# A nanobody against a DUF503 domain-containing protein

The target, a DUF503 domain-containing protein from a Deltaproteobacteria bacterium: MVIGTLKVQVRIEGSRSLKDKRRVLKSVKDRISNMNIATAEVEDQELWQVSTLGFATVSNDPGHANSTMDHLMNLLMRHPGMDIVDSHLEIVHL

The starting nanobody, numbered sequentially along its chain: QVQLVETGGGLVQPGGSLRLSCTASGFTLGSIMMTWYRQAPGKQRELVAVIFSVADGTNYTDSVRGRFTISRDNTKNMVYLQMNSLKPEDTAVYYCNVPTGSSWGQGTQVTVSS

Predicted complex (target, then binder):
Amino acid sequence: MVIGTLKVQVRIEGSRSLKDKRRVLKSVKDRISNMNIATAEVEDQELWQVSTLGFATVSNDPGHANSTMDHLMNLLMRHPGMDIVDSHLEIVHL
Amino acid sequence: QVQLVETGGGLVQPGGSLRLSCTASGFTLGSIMMTWYRQAPGKQRELVAVIFSVADGTNYTDSVRGRFTISRDNTKNMVYLQMNSLKPEDTAVYYCNVPTGSSWGQGTQVTVSS
Repeated sequence: MVIGTLKVQVRIEGSRSLKDKRRVLKSVKDRISNMNIATAEVEDQELWQVSTLGFATVSNDPGHANSTMDHLMNLLMRHPGMDIVDSHLEIVHL
Repeated sequence: QVQLVETGGGLVQPGGSLRLSCTASGFTLGSIMMTWYRQAPGKQRELVAVIFSVADGTNYTDSVRGRFTISRDNTKNMVYLQMNSLKPEDTAVYYCNVPTGSSWGQGTQVTVSS
């Protein structure tokens, strides 16, 4: 069993409230909803313009887990209204 | 322990070119996602380029698209950033990053000035 994880820190420069931030984060969650990826804001919940997002996927194949994380990263990099300032990926074999 | 070393920075005139290199010890670069980040004084780090774990995938932040090219040479365990048409706003410390590391290397300084 393989678990792929991605943690990213993003800046949402256009956000002027927690409601603005939640709208951007919801847009991300909606865009990935069919990718078999669990998603949560894991840090910076109180900040308007910064968020730390955690993502996880479960697979029986390391190559598939890597490909899923590649697709996720590409989507996040192109997502309007946010910039990636840090990222951390792990592939865990269980 | 994983260690990354960035090299190839320097002082160049606007419109010039540089090629940055990232070498790694303690693991193989060819099977994982690799990124280049940069940080200018007083600014947050920003993602510049990514090369994905699958063979055909790269992407770039909009400010460098068409000017910068990320590539990998698995036989040398190296990742490169070719930077063309450099602008003063590209002045920063450039870092390569592997997803499995928790710390940043020293980076390599790129300065674009007349």

All structures and binding effects described here are computed predictions, not measurements.

## The CDR loops and the target's helix

Problem: What does M33I+G101N, in CDR1 and CDR3, do to the starting design?

Solution: Predicted binding is far weaker, so the start remains the incumbent. Binder Met33 originally lies against the target's helical Asp70 and Met73, and Gly101's backbone hydrogen-bonds to target His88. The mutant cannot be placed reliably. Branched isoleucine may fit worse than flexible methionine, but neither mutation is isolated.

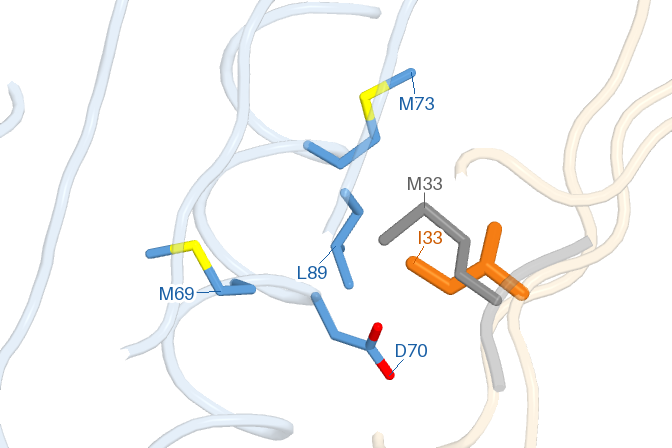
M33I near target Asp70 and Met73, with the old side chain gray, the new one orange and target residues blue. These views use one predicted model apiece and draw its polar contacts as dashes; the discussion ignores those that don't recur across predictions.

Problem: How does G101N+S102R, both in CDR3, fare?

Solution: Predicted affinity increases, making this the incumbent. Binder position 101 loses its hydrogen bond, and Ser53 leaves target Asn66. But where Ser102 had no stable partner, arginine rests against target His88 and hydrogen-bonds to it. That reach may outweigh its proximity to the target's positive Lys7.

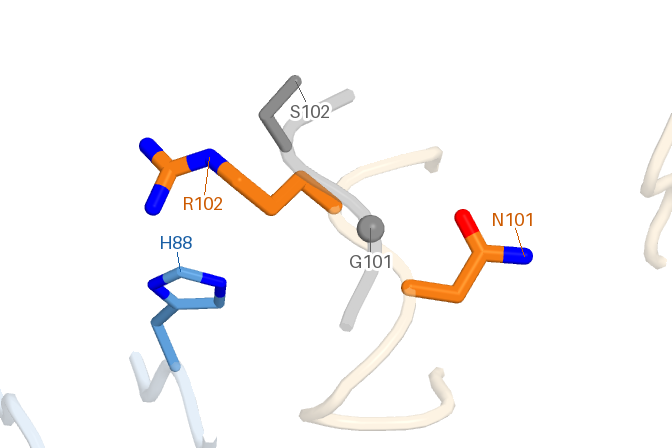
G101N+S102R near target His88.

Problem: What about S53G+N59K in CDR2?

Solution: This mutant is expected to be a much weaker binder. Binder Ser53 hydrogen-bonds to target Asp70, while Asn59 bonds to Asn74 and touches Met77 and Arg78. No dependable pose emerges after the change. Glycine removes a hydroxyl and lysine brings positive charge near target Arg78, so either could be responsible.

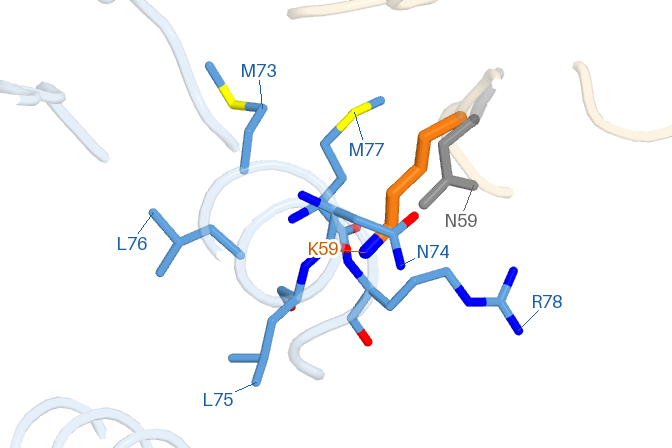
N59K, overlaid on the earlier pose, near target Asn74, Met77 and Arg78.

Problem: What happens with F52S alone, also in CDR2?

Solution: Predicted affinity decreases sharply. The binder's Phe52 ring covers target Asp70, Met73 and Asn74, and with serine the complex has no convincing arrangement. A small polar side chain probably leaves this stretch of helix uncovered.

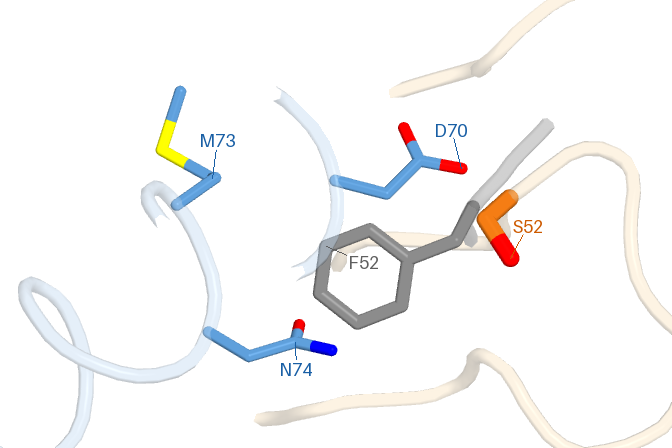
F52S near target Asp70, Met73 and Asn74.

## CDR1, CDR3 and the target's strand

Problem: Does I32Q in CDR1 make a difference?

Solution: Predicted binding is stronger, and the mutation is carried forward. Neither side chain holds a lasting contact with the target. The only new feature puts binder Glu46 near the similarly charged target Asp83, so the contacts do not explain the gain.

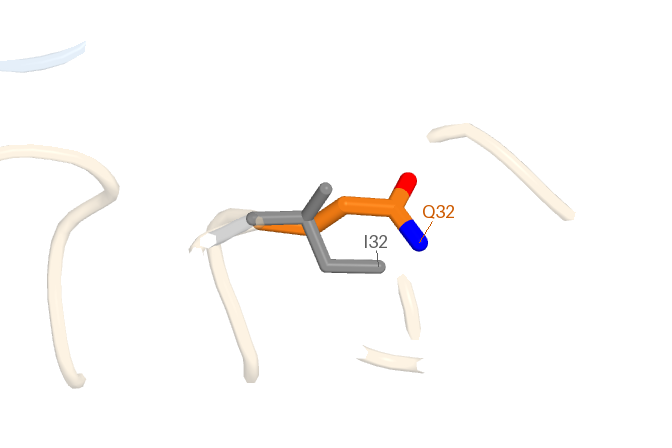
I32Q, with no target residue close enough to draw.

Problem: Where does T100S+R102K in CDR3 lead?

Solution: Predicted affinity is essentially unchanged, and the incumbent stays. Binder Thr100 rests on target Leu89, which serine only grazes. Lysine keeps Arg102's contact with target His88 but loses the hydrogen bond there and a salt bridge to Asp86. Binder Asn59 also leaves target Met77. These particular contacts appear dispensable.

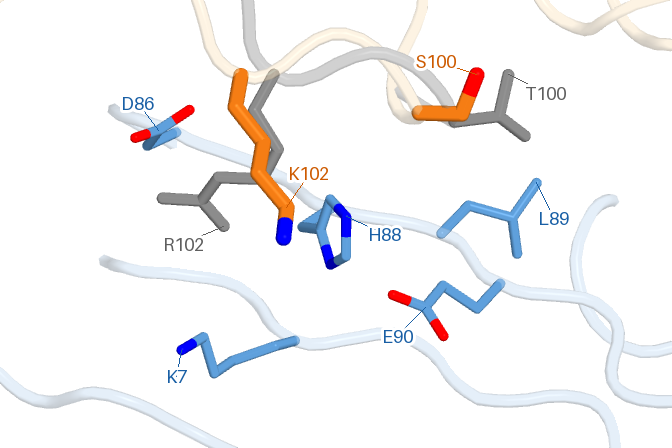
T100S+R102K near target Asp86, His88 and Leu89.

Problem: What comes of L29V+S31G+P99A, spanning CDR1 and CDR3?

Solution: It is expected to be a stronger binder and becomes the incumbent. Binder positions 29 and 31 have no stable target contact before or after. Ala99 keeps proline's backbone hydrogen bond to target Leu89 and also nestles against that residue, while binder Arg45 and Glu46 lose their interactions with the target. Alanine may suit strand pairing better than proline, though the credit cannot be assigned.

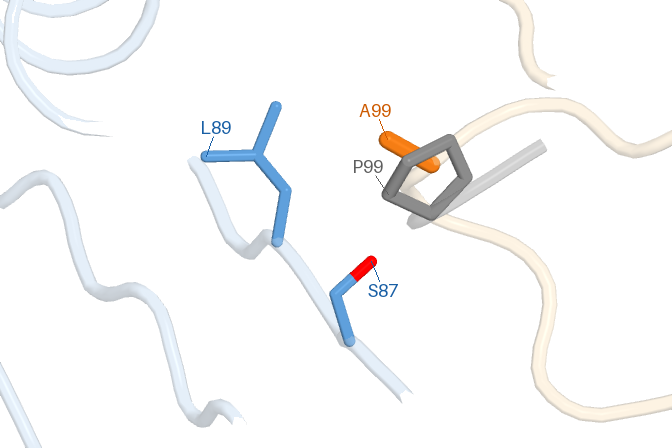
P99A near target Ser87 and Leu89.

Problem: How does Q32I+A99S+R102S, in the same loops, compare?

Solution: Predicted binding is much weaker. Binder Ser99 keeps the backbone bond to target Leu89 but loses the snug contact. Ser102 merely brushes target His88, giving up arginine's hydrogen bond and its salt bridge, now to Glu90. Position 32 still has no steady partner, although isoleucine reverses an earlier gain. All three may contribute.

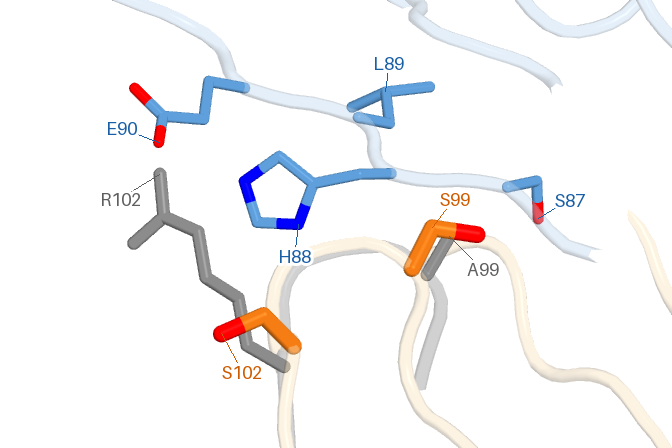
A99S+R102S near target His88, Leu89 and Glu90.

Problem: What is the effect of F52H+A99F, in CDR2 and CDR3?

Solution: Predicted affinity falls steeply. Binder His52 gains hydrogen bonds to target Asp70 and Asn74 but loses Met73. Phe99 retains target Leu89 and adds a backbone bond to His88, while neighboring Thr100 comes away from Leu89. The extra polar bonds may be poor payment for lost hydrophobic contact.

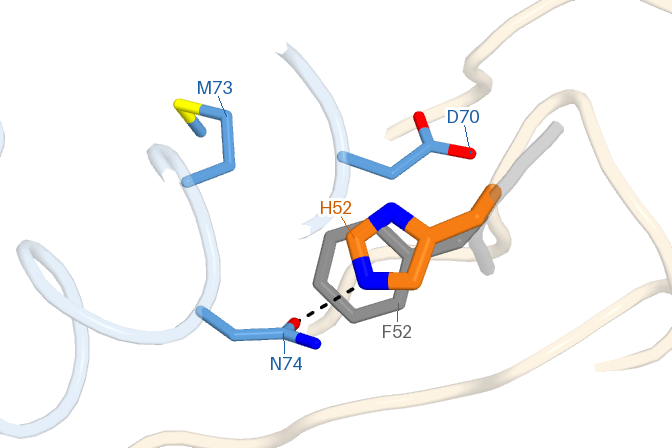
F52H near target Asp70, Met73 and Asn74.

Problem: And A99W+N101S, within CDR3?

Solution: The mutant is expected to be a far weaker binder. Binder Trp99 spreads over target Leu89, Glu90 and Ile91, but its backbone bonds to His88 instead of Leu89. Thr100 loses target Leu89, and Arg102 loses its bond to His88. Position 101 skims the target either way. The bulky ring plausibly disturbs the loop's pairing with the strand.

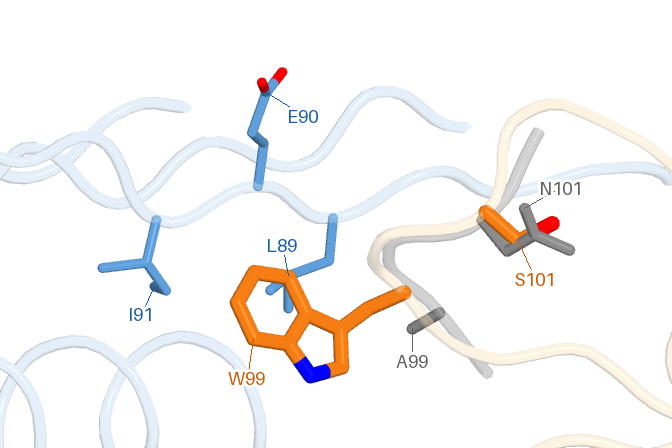
A99W+N101S near target Leu89, Glu90 and Ile91.

Problem: What follows from G30E+Q32N+G57S, in CDR1 and CDR2?

Solution: Predicted binding holds about level, so the mutations are not kept. None of these binder positions engages the target steadily before or after, which may explain their tolerance of these polar residues.

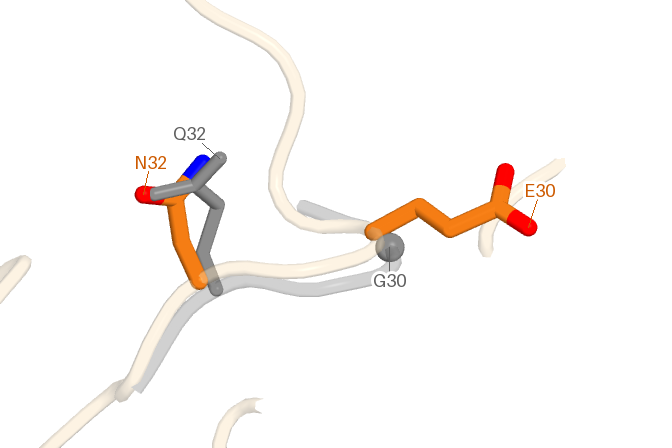
G30E+Q32N, with no target residue near enough to show.

Problem: What does R102K do by itself?

Solution: Predicted affinity stays about the same, and arginine remains. The binder's lysine still lies against target His88, without the hydrogen bond or the salt bridge to Glu90. A long, positive side chain seems sufficient here, whatever its precise bonds.

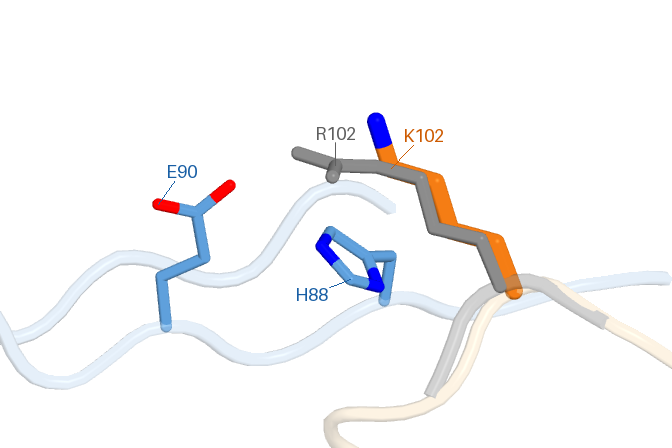
R102K near target His88 and Glu90.

## CDR2 and the surrounding loops

Problem: How does F52L+S53K+R102D, across CDR2 and CDR3, perform?

Solution: Predicted binding is far weaker. Binder Leu52 keeps target Asp70 and Met73 but misses Asn74. Lys53 reaches target Asn66, giving up serine's side-chain bond to Asp70. Asp102 keeps target His88 but, being negative, cannot pair with Glu90. A new salt bridge from binder Arg45 to target Asp86 apparently does not compensate.

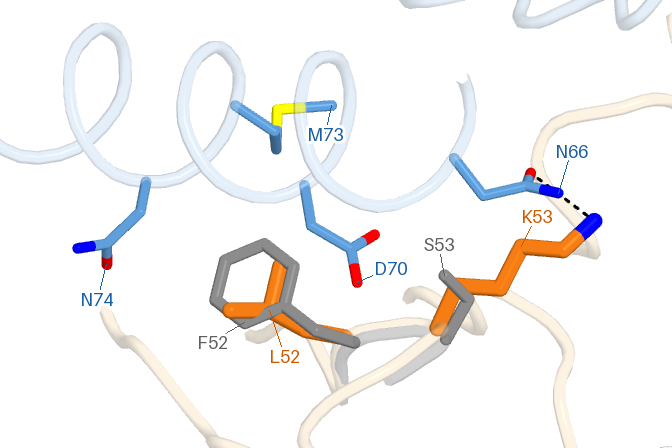
F52L+S53K near target Asn66, Asp70, Met73 and Asn74.

Problem: What does F52Y+V54M+T100R bring to those loops?

Solution: Predicted affinity decreases greatly. Binder Tyr52 keeps phenylalanine's contacts and adds hydrogen bonds to target Asn74, while Met54, like valine, meets Ser67 and Asp70. Arg100 loses threonine's backbone bond to target His88 and its close fit against Leu89. That is the visible loss, but serine loosened this position without penalty in an earlier mutant, so the cause is uncertain.

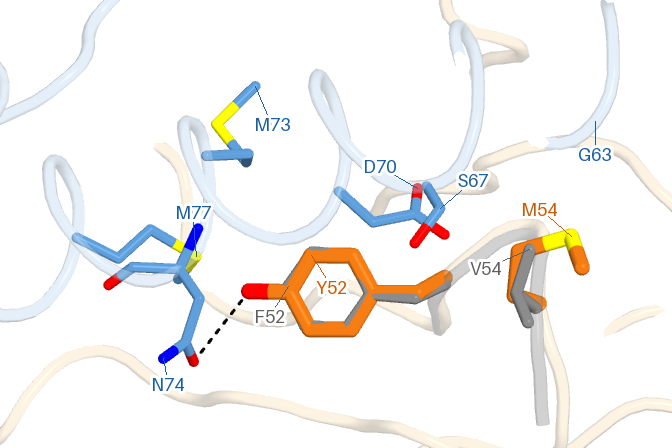
F52Y+V54M near target Ser67, Asp70, Met73 and Asn74.

Problem: What results from S53K+N59S+A99F, again in CDR2 and CDR3?

Solution: A much weaker binder is expected. Binder Lys53 turns to target Asn66, and both it and Val54 lose their bonds to Asp70. Ser59 keeps target Asn74 but no longer reaches Met77. Phe99 touches target Leu89 without the backbone bond, and Thr100 loses that residue. The grip seems to loosen on helix and strand together.

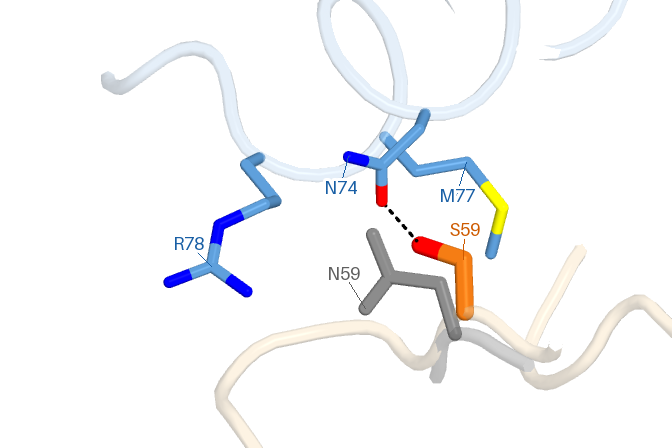
N59S near target Asn74, Met77 and Arg78.

Problem: How does the design respond to M33H+F52Y, in CDR1 and CDR2?

Solution: Predicted binding is considerably weaker. Binder His33 bonds to target Asp70 and touches Leu89 but abandons Met73, while Tyr52 adds a bond to Asn74. The nanobody shifts, and its Ser53 and Val54 lose their bonds to target Asp70. The new polar groups may be displacing a better arrangement.

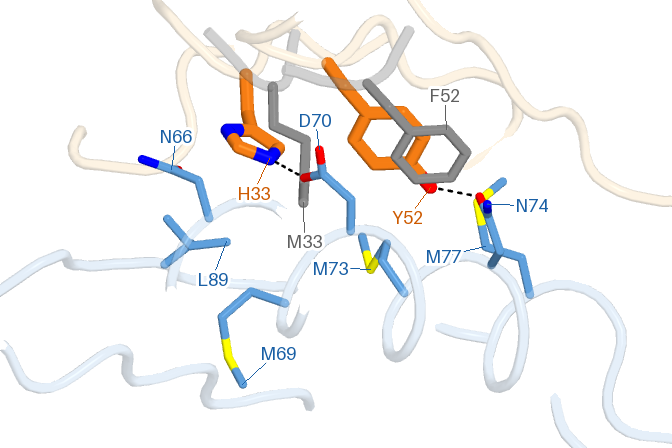
M33H+F52Y near target Asp70, Met73, Asn74 and Leu89.

Problem: What about F52Y+S53Y, side by side in CDR2?

Solution: Predicted affinity drops heavily. Binder Phe52 and Ser53 both engage target Asp70 in the incumbent, but the mutant has no trustworthy placement. Tyrosine at 53 may be too large for the space that serine's hydroxyl occupies, though the two mutations cannot be separated.

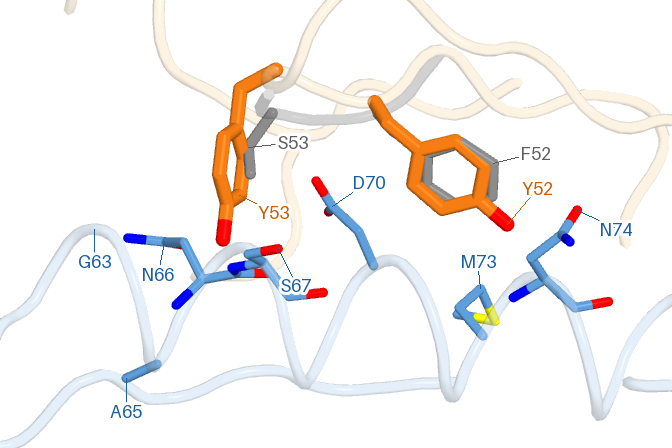
F52Y+S53Y, overlaid on the earlier pose, near target Asn66, Asp70, Met73 and Asn74.

## The whole interface

The best design carries L29V+S31G+I32Q+P99A+G101N+S102R. Its interface is modelled with confidence, and its predicted binding is far stronger than the start's.

Its sequence: QVQLVETGGGLVQPGGSLRLSCTASGFTVGGQMMTWYRQAPGKQRELVAVIFSVADGTNYTDSVRGRFTISRDNTKNMVYLQMNSLKPEDTAVYYCNVATNRSWGQGTQVTVSS

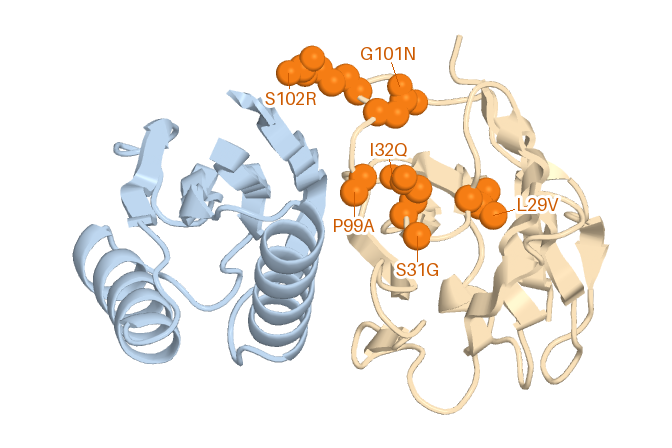
The final complex, with the target pale blue, the binder pale orange and side chains that differ from the start as orange spheres.

On the target's helix, the predictions favor hydrophobic cover for Met73 from binder Met33 and Phe52, and for Met77 from Leu47 and Val50. They also favor small, well-placed polar groups: binder Ser53's hydroxyl and the backbone of Ser53 and Val54 for target Asp70, and Asn59 for target Asn74.

Along the target's strand, binder Leu47 and Tyr37 hydrogen-bond to Ile84 and Ser87 respectively, though neither is varied. The predictions favor a small nonpolar residue at binder position 99, pairing backbones with target Leu89, a small threonine or serine at 100, and arginine or lysine at 102 against target His88. Away from the contacts, glutamine is preferred to isoleucine at binder position 32.

They argue against replacing binder Met33, Phe52 or Ser53, placing large rings at 99, and making 102 short or acidic, although only F52S among these is tested alone. Extra hydrogen bonds do not rescue the mutants that give up hydrophobic fit or backbone pairing.